Editing a minibinder against an Mrr-like domain

The target was the restriction system protein Mrr-like N-terminal domain-containing protein from Lactobacillaceae.

Target sequence: MSGFAKMTTYKKEEFLEKEILNYLQKIHQPATRTQIAEYLVKNTDSIPNDSLKYVTSKKTGREYVPFMNRLSFAITSLRKAQLIDHPKRGTTVLTKLGQDINPDNEKYIHKLVMKGWAKL

Starting binder: MKKLYLFMDMEDRGSDLLERAREIAREVAEKLGSDSFELEQGEPVRLEGILFAPFVAVIEMKKEMSPSEISDLLDEKEEEYGGVALNFYEED

This is the structural model for those sequences.
């Protein structure tokens, strides 16, 4: 039974933000979106093993990967919160704040994310 | 009075990105009983050759909807459109 699949949209985003921060803090080096996705799917029990498969949208017929959409949203949220940055196209690094933050401090991270989105 | 902040991250840069964002925001606002919303586009970012454009809509919640119901609505919109991720925050 997949814990991630049962989460609300908000909880999925919150969960991914935490796991992305944990991963980037562990590796201490830049990572691509694909590297992050592959790591999380392989190493997170609550995320189904087949999360990277394509599905077809109902209205437009567009093929996409739902997990990658959710992950990309979480990466955007973390950038808006100033916890990560993209010094090169395709790479994600922690900022100073992102290096120092406790990923378990969900309330603080939520505040930063909301502040960042409000500024657009 | 409650407000819903609808966050949208649009994967693809077609000529219709803003129009698609408006359409989604309008459909969500209608479900919330609101006849208007504010919509702003943020600065796009490119990740692995894919462009992502963020949008925020601010919608007054004139109908009661639980967080679970809102989540289901947003999941439906993601499945309908594809290439967009949606989330929300309620201000109360």
């Amino acid at each position: 039974m997949s814990g991630f699949a049962k989460m609300t949209t908000y909880k999925k985003e919150e969960f991914l933000e935490k796991e992305i921060l944990n991963y980037l803090q562990k590796i201490h080096q830049p990572a691509t979106r694909t590297q992050i996705a592959e790591y999380l799917v392989k190493n997170t029990d609550s995320i189904p093993n087949d999360s990277l498969k394509y599905v077809t949208s109902k209205k437009t017929g567009r093929e996409y990967v739902p997990f990658m959409n959710r992950l990309s949203f979480a990466i955007t949220s973390l950038r808006k919160a100033q916890l990560i940055d993209h010094p090169k196209r395709g790479t994600t690094v922690l900022t100073k704040l992102g290096q120092d933050i406790n990923p378990d401090n969900e309330k603080y991270i939520h505040k930063l994310v909301m502040k960042g989105w409000a500024k657009l | 009075m409650k407000k819903l902040y609808l966050f949208m991250d649009m994967e693809d840069r077609g000529s219709d990105l803003l129009e698609r964002a408006r359409e989604i925001a309008r459909e969500v606002a209608e479900k919330l009983g609101s006849d208007s919303f504010e919509l702003e586009q943020g600065e796009p970012v490119r990740l692995e050759g894919i462009l992502f454009a963020p949008f925020v809509a601010v919608i007054e919640m004139k109908k009661e909807m639980s967080p679970s119901e809102i989540s289901d609505l947003l999941d439906e919109k993601e499945e309908e459109y594809g290439g967009v991720a949606l989330n929300f925050y309620e201000e109360d």

Every structure and every verdict on binding here came from computation, and none was measured.

The first candidate combined E48N, in a binder loop, with E78R, in the binder's second helix. It was predicted to weaken binding greatly. E48 had formed a salt bridge with the target's R33 and hydrogen bonds with its T32 and T34, while E78 had paired with the target's R70. The edited binder could not be placed on the target with confidence. Losing acids that faced arginines was a plausible cause, though the blame could not be divided between the edits.

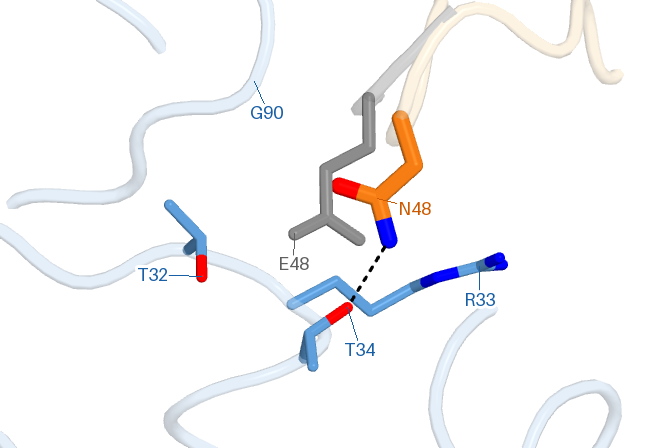
E48N beside target T32, R33, T34 and G90, with the old side chain in gray, the new one in orange and target residues in blue. Only one of the repeated predictions is pictured each time, with dashes for its possible hydrogen bonds; the text follows the consensus of the predictions, so the two can differ.

The next candidate paired D75N, in the second helix, with G83H, in the loop after it. Predicted binding was stronger, and this became the incumbent. N75 kept the aspartate's hydrogen bond to target T9. Where glycine had only grazed the target, H83 lay against its Y64 and hydrogen-bonded to its E63 backbone, although binder Y81 lost a backbone hydrogen bond to target T60. The histidine's new contacts suggested an explanation, but neither edit was tested alone.

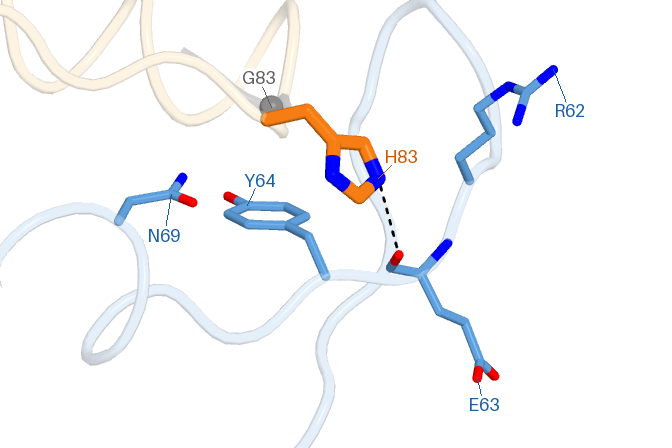
G83H with target R62, E63, Y64 and N69.

E40Q, on the binder's second strand, was predicted to be neutral, so the incumbent stayed. Glutamate had rested against target L120, whereas glutamine hardly reached it. Neither that contact nor the negative charge seemed to matter much.

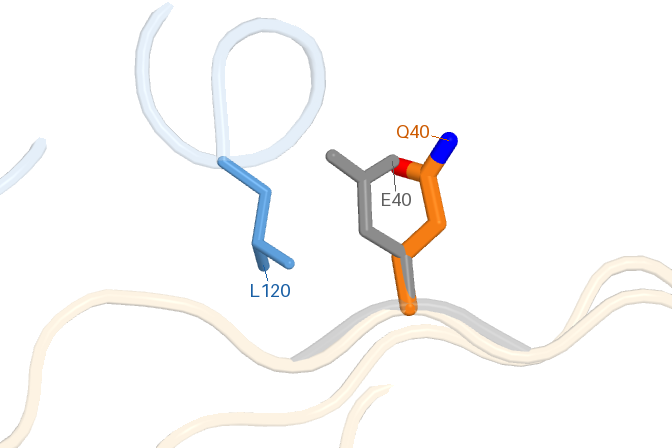
E40Q near target L120.

F55W, on the fourth strand, ranked far worse. The phenylalanine had only brushed target W117 and L120, and tryptophan made no consistent contact. Elsewhere, binder L47 and E48 gained contacts, while D9, V45 and P54 lost their packing against target T76, H86 and K80, respectively. The larger ring may have disturbed the binder's own packing and shifted how its sheet met the target.

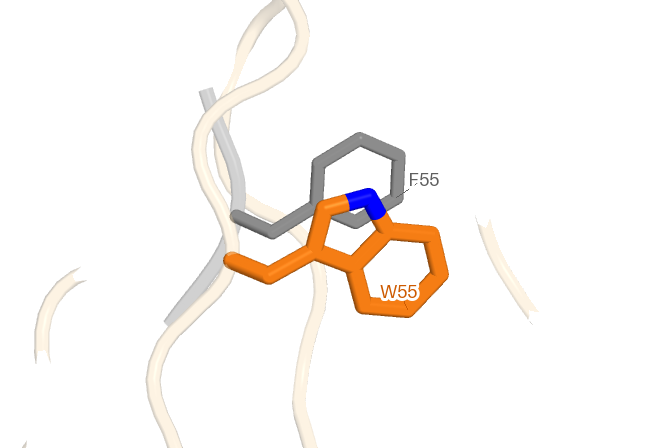
F55W, with no target residue close enough to be drawn.

Combining E80R in the second helix with G82F in the following loop was predicted to diminish binding sharply. E80 had lain against target K59, joined to it by a hydrogen bond between their backbones, and G82 had skimmed target S57, Y64 and N69. No reliable bound arrangement emerged afterward. A positive charge beside a lysine could have been responsible, as could a bulky ring in place of a flexible glycine.

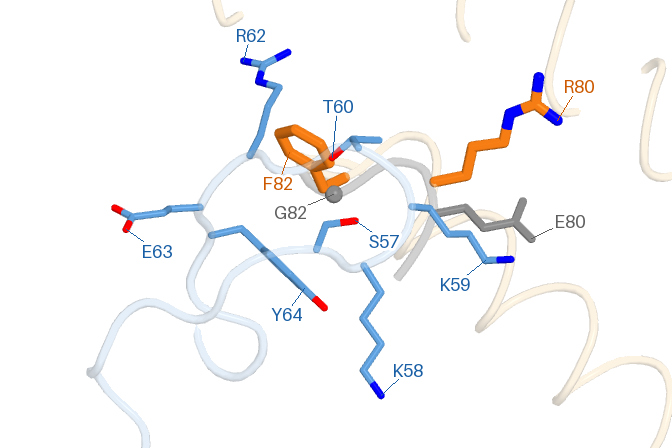
G82F and E80R with target S57, K58, K59, T60 and Y64.

E23M in the first helix and S71G in the second were together predicted to be deleterious. Methionine lost the glutamate's faint contact with target K59. Serine had been just within reach of target T8 and T9, and glycine only brushed T9. Binder E80 gained a backbone hydrogen bond to target S57. These small changes explained little, although glycine's tendency to destabilize helices may have contributed.

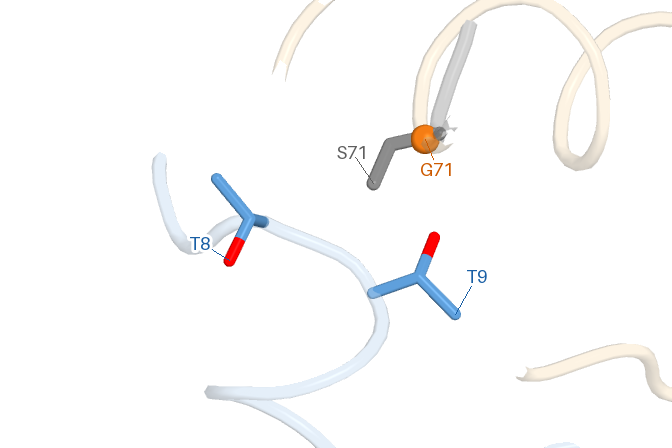
S71G beside target T8 and T9.

With A85T, on the fifth strand, predicted binding was much weaker. Alanine had nestled against target N69 and F73. Threonine kept those contacts, reached target R70 and hydrogen-bonded to the N69 backbone. Yet despite some gains elsewhere, binder E27 lost its salt bridge to target K59, and binder H83 and V84 lost hydrogen bonds to target E63 and N69. The branched side chain probably needed more room than this spot offered, displacing its neighbours.

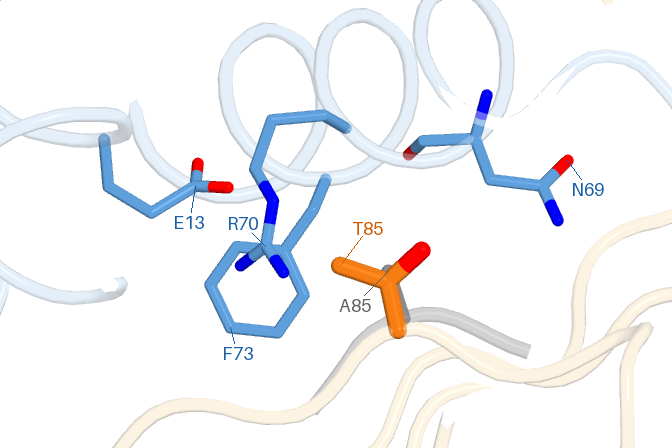
A85T among target E13, N69, R70 and F73.

The candidate carrying Q41F, on the second strand, ranked worse. Both glutamine and phenylalanine made only glancing contact with target L120. The ring thus added hydrophobic surface without finding a partner, but the contacts gave no clear reason for the decline.

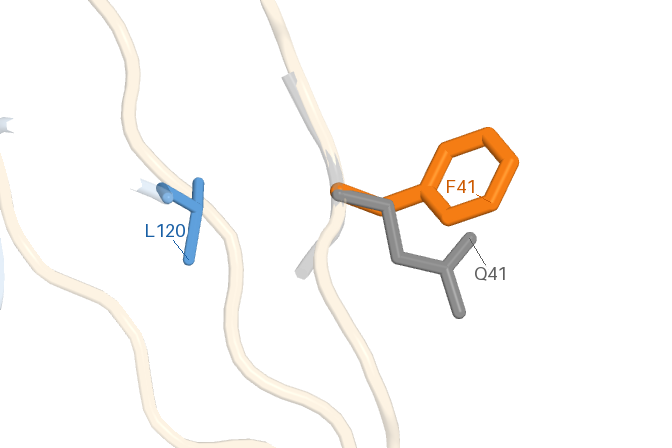
Q41F near target L120.

E79G and Y81I, both in the second helix, were jointly predicted to weaken binding. Glycine preserved the backbone hydrogen bond to target K58 but gave up the salt bridge. Isoleucine made a backbone hydrogen bond to target T60 but lost the tyrosine's packing and hydrogen bond with target K59, and binder E27's salt bridge to K59 also disappeared. Backbone contacts apparently could not make up for side chains that engaged these lysines.

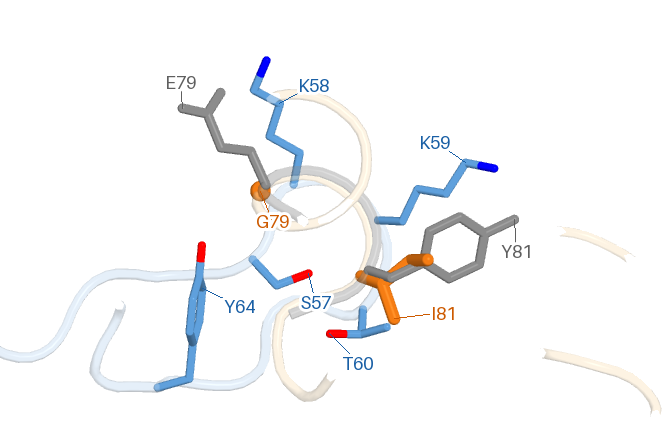
E79G and Y81I with target S57, K58, K59, T60 and Y64.

E40I, back on the second strand, was predicted to diminish binding. Isoleucine sat against target L120 just as glutamate had, so the contacts did not account for the result. Since glutamine had been tolerated, this position may simply have suited a polar side chain.

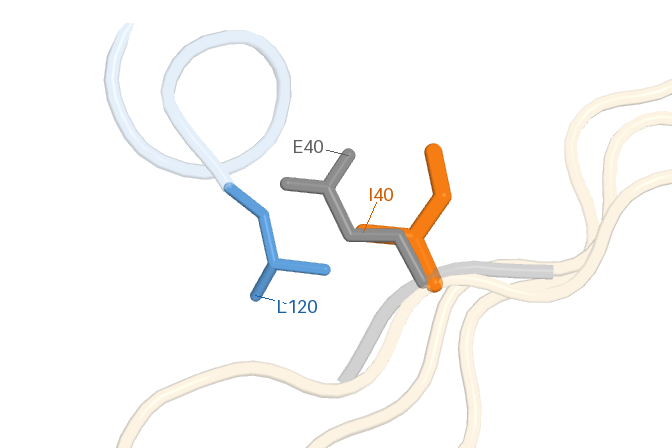
E40I near target L120.

Predicted binding also fell with V84E, at the start of the fifth strand. Valine's backbone had hydrogen-bonded to target N69, which the glutamate scarcely touched, and the salt bridge from binder E27 to target K59 was lost. Valine favors strands, and replacing it may have unsettled the local backbone.

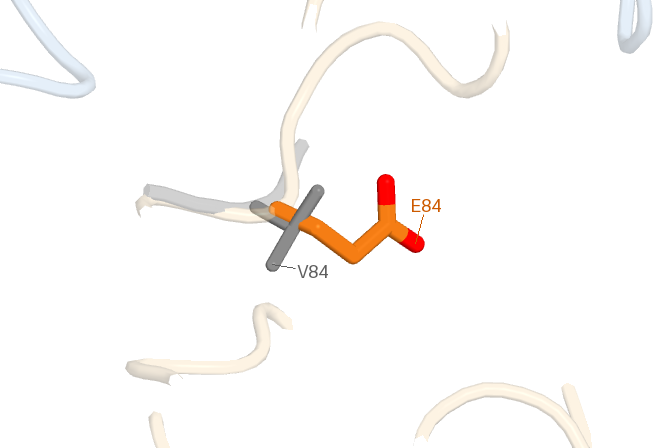
V84E, with no target residue near enough to be shown.

F55Q on the fourth strand and G82S in the loop after the second helix gave a candidate that ranked far worse. Both original residues had sat at the fringe of the interface, F55 by target W117 and L120 and G82 by target S57, Y64 and N69, yet the binder no longer docked convincingly. Either may have supported the binder's shape. Glycine, for instance, allows turns that other residues resist, although G82 was never changed alone.

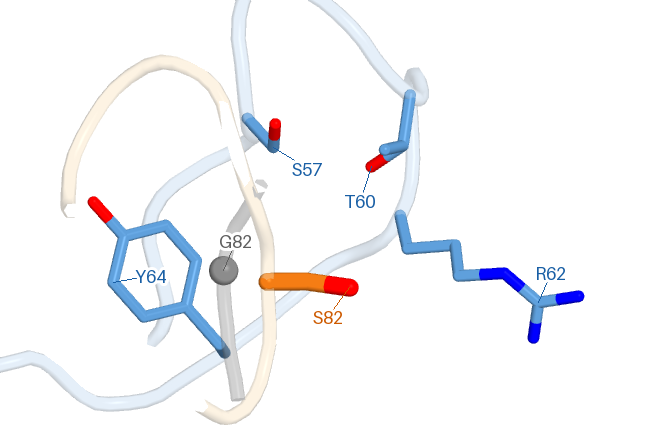
G82S with target S57, T60, R62 and Y64.

E78F, in the second helix, was predicted to be strongly deleterious. It removed the salt bridge to target R70 and left no trustworthy model of the complex. This time the edit stood alone, and together with the earlier candidate containing E78R it suggested that R70 needed an acidic partner here.

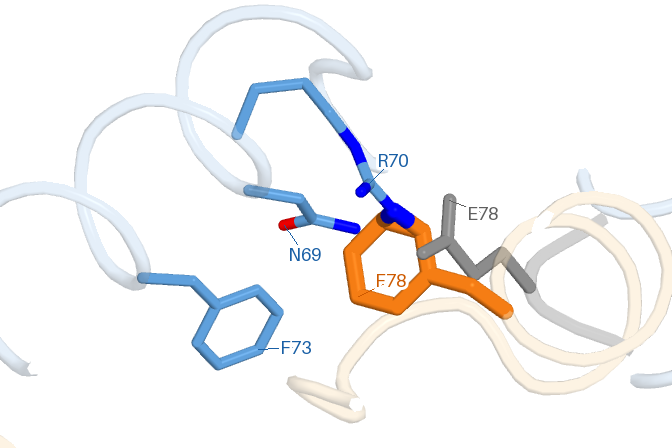
E78F beside target N69, R70 and F73.

The conservative loop edit E48D was predicted to weaken binding. Aspartate retained the salt bridge and packing with target R33, plus the hydrogen bond to the target's T34 backbone. It lost the packing and side-chain hydrogen bonds with T32 and T34. Being one carbon shorter, it seemed to supply the charge without the reach.

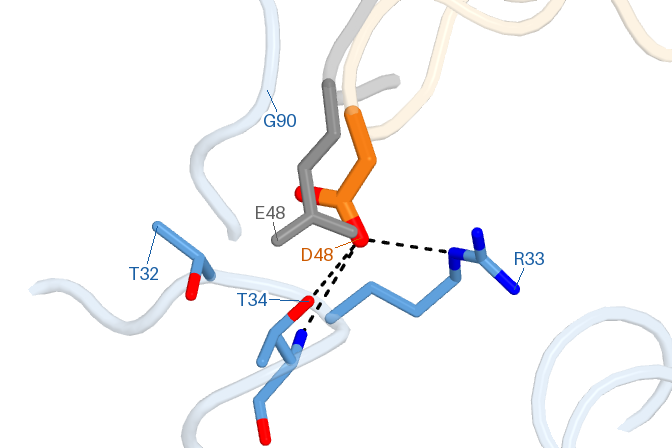
E48D with target T32, R33, T34 and G90.

S71D, in the second helix, was predicted to boost binding greatly and was carried into a new incumbent. Serine had made only passing contact with target T8 and T9, whereas aspartate hydrogen-bonded to both the side chain and the backbone of T9. That residue lay at the start of a target helix, where exposed backbone NH groups typically welcome a carboxylate, which likely explained the gain.

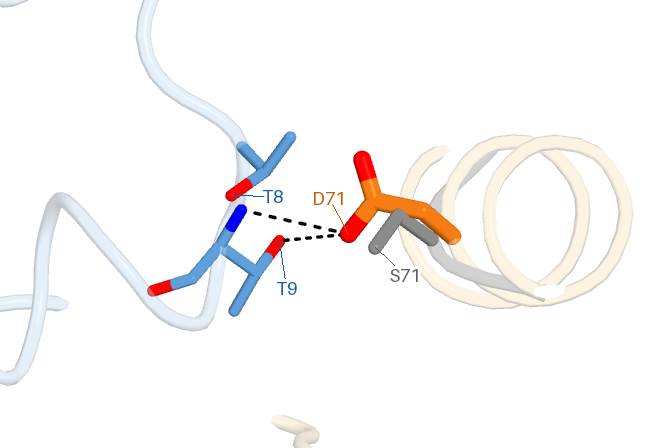
S71D beside target T8 and T9.

E48D was then tried in the loop of this new incumbent, and it ranked worse again. Aspartate held the salt bridge to target R33 and this time kept its hydrogen bonds to T34, while binder L47 gained contact with R33. It still lost the hydrogen bond to target T32 and the packing against T32, T34 and G90, reinforcing the inference that length mattered.

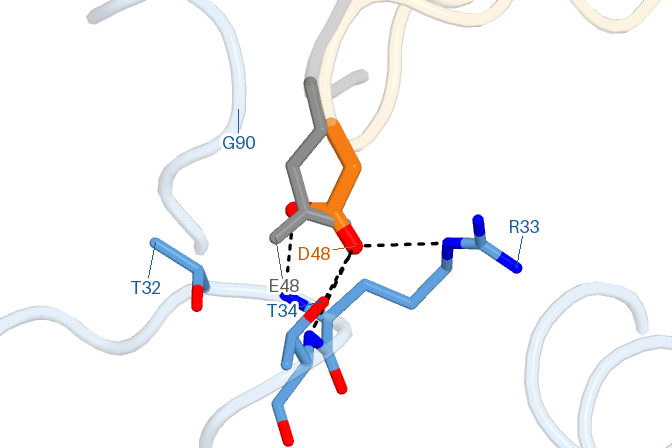
E48D, on the binder carrying D71, with target T32, R33, T34 and G90.

D9L, on the first strand, was predicted to be beneficial and joined the incumbent. Aspartate had touched target F73 and T76 and hydrogen-bonded to T76. Leucine gave up that bond but packed against both residues and target S72. Binder L47, E48 and D71 gained contacts, while binder E23 lost a salt bridge to target K59 and V84 its hydrogen bond to target N69. A nonpolar side chain probably suited the surface beside F73 better than a charge, which is costly to shield from water.

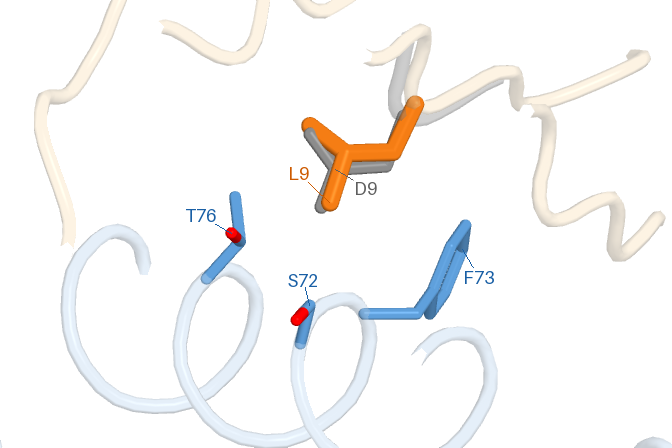
D9L against target S72, F73 and T76.

E23Q, in the first helix, left predicted binding essentially unchanged and was not kept. Neither glutamate nor glutamine held a lasting contact with the target, so the charge appeared dispensable in this design.

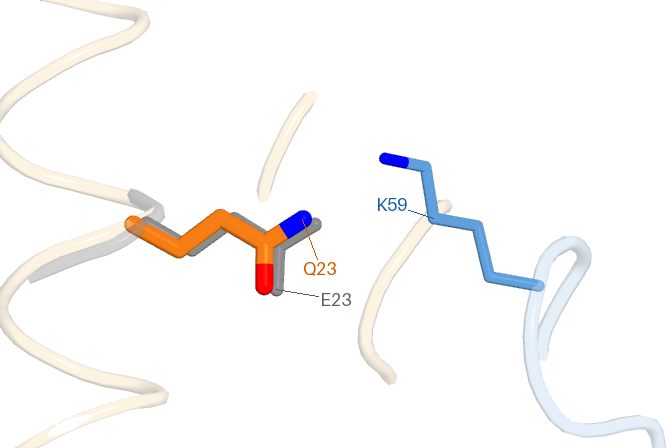
E23Q near target K59.

The best design overall carried D9L, S71D, D75N and G83H. It ranked far better than the starting binder, and its interface was predicted with confidence.

Final binder: MKKLYLFMLMEDRGSDLLERAREIAREVAEKLGSDSFELEQGEPVRLEGILFAPFVAVIEMKKEMSPSEIDDLLNEKEEEYGHVALNFYEED

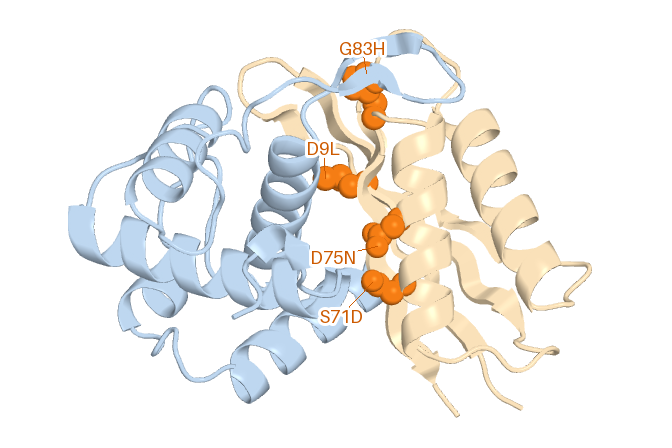
The whole final complex, with the target in pale blue, the binder in pale orange and side chains that differ from the start as orange spheres.

For this target, the predictions favored a nonpolar centre surrounded by well-placed polar groups. Binder F7, L9, P54, V56, A85 and Y89 covered the surface around target F73, M114 and W117. Of these, only positions 9 and 85 were tested, and they favored leucine and a small alanine, respectively.

Around that centre, the predictions favored acids facing the target's basic residues: a full-length glutamate at binder position 48 for R33, and glutamate at 78 for R70. Binder E27, E79, E80 and Y81 engaged target K58 and K59, though none was edited alone. Aspartate at 71 was the clearest single gain, accepting hydrogen bonds from target T9. N75 beside T9 and H83 against target Y64 were favored as a pair.

The predictions argued against removing or shortening the key acids, crowding position 85, or adding hydrophobic side chains at the peripheral positions 40 and 41. They also favored leaving binder F55, V84 and probably G82 alone, since even residues with little target contact may have held the interface in shape.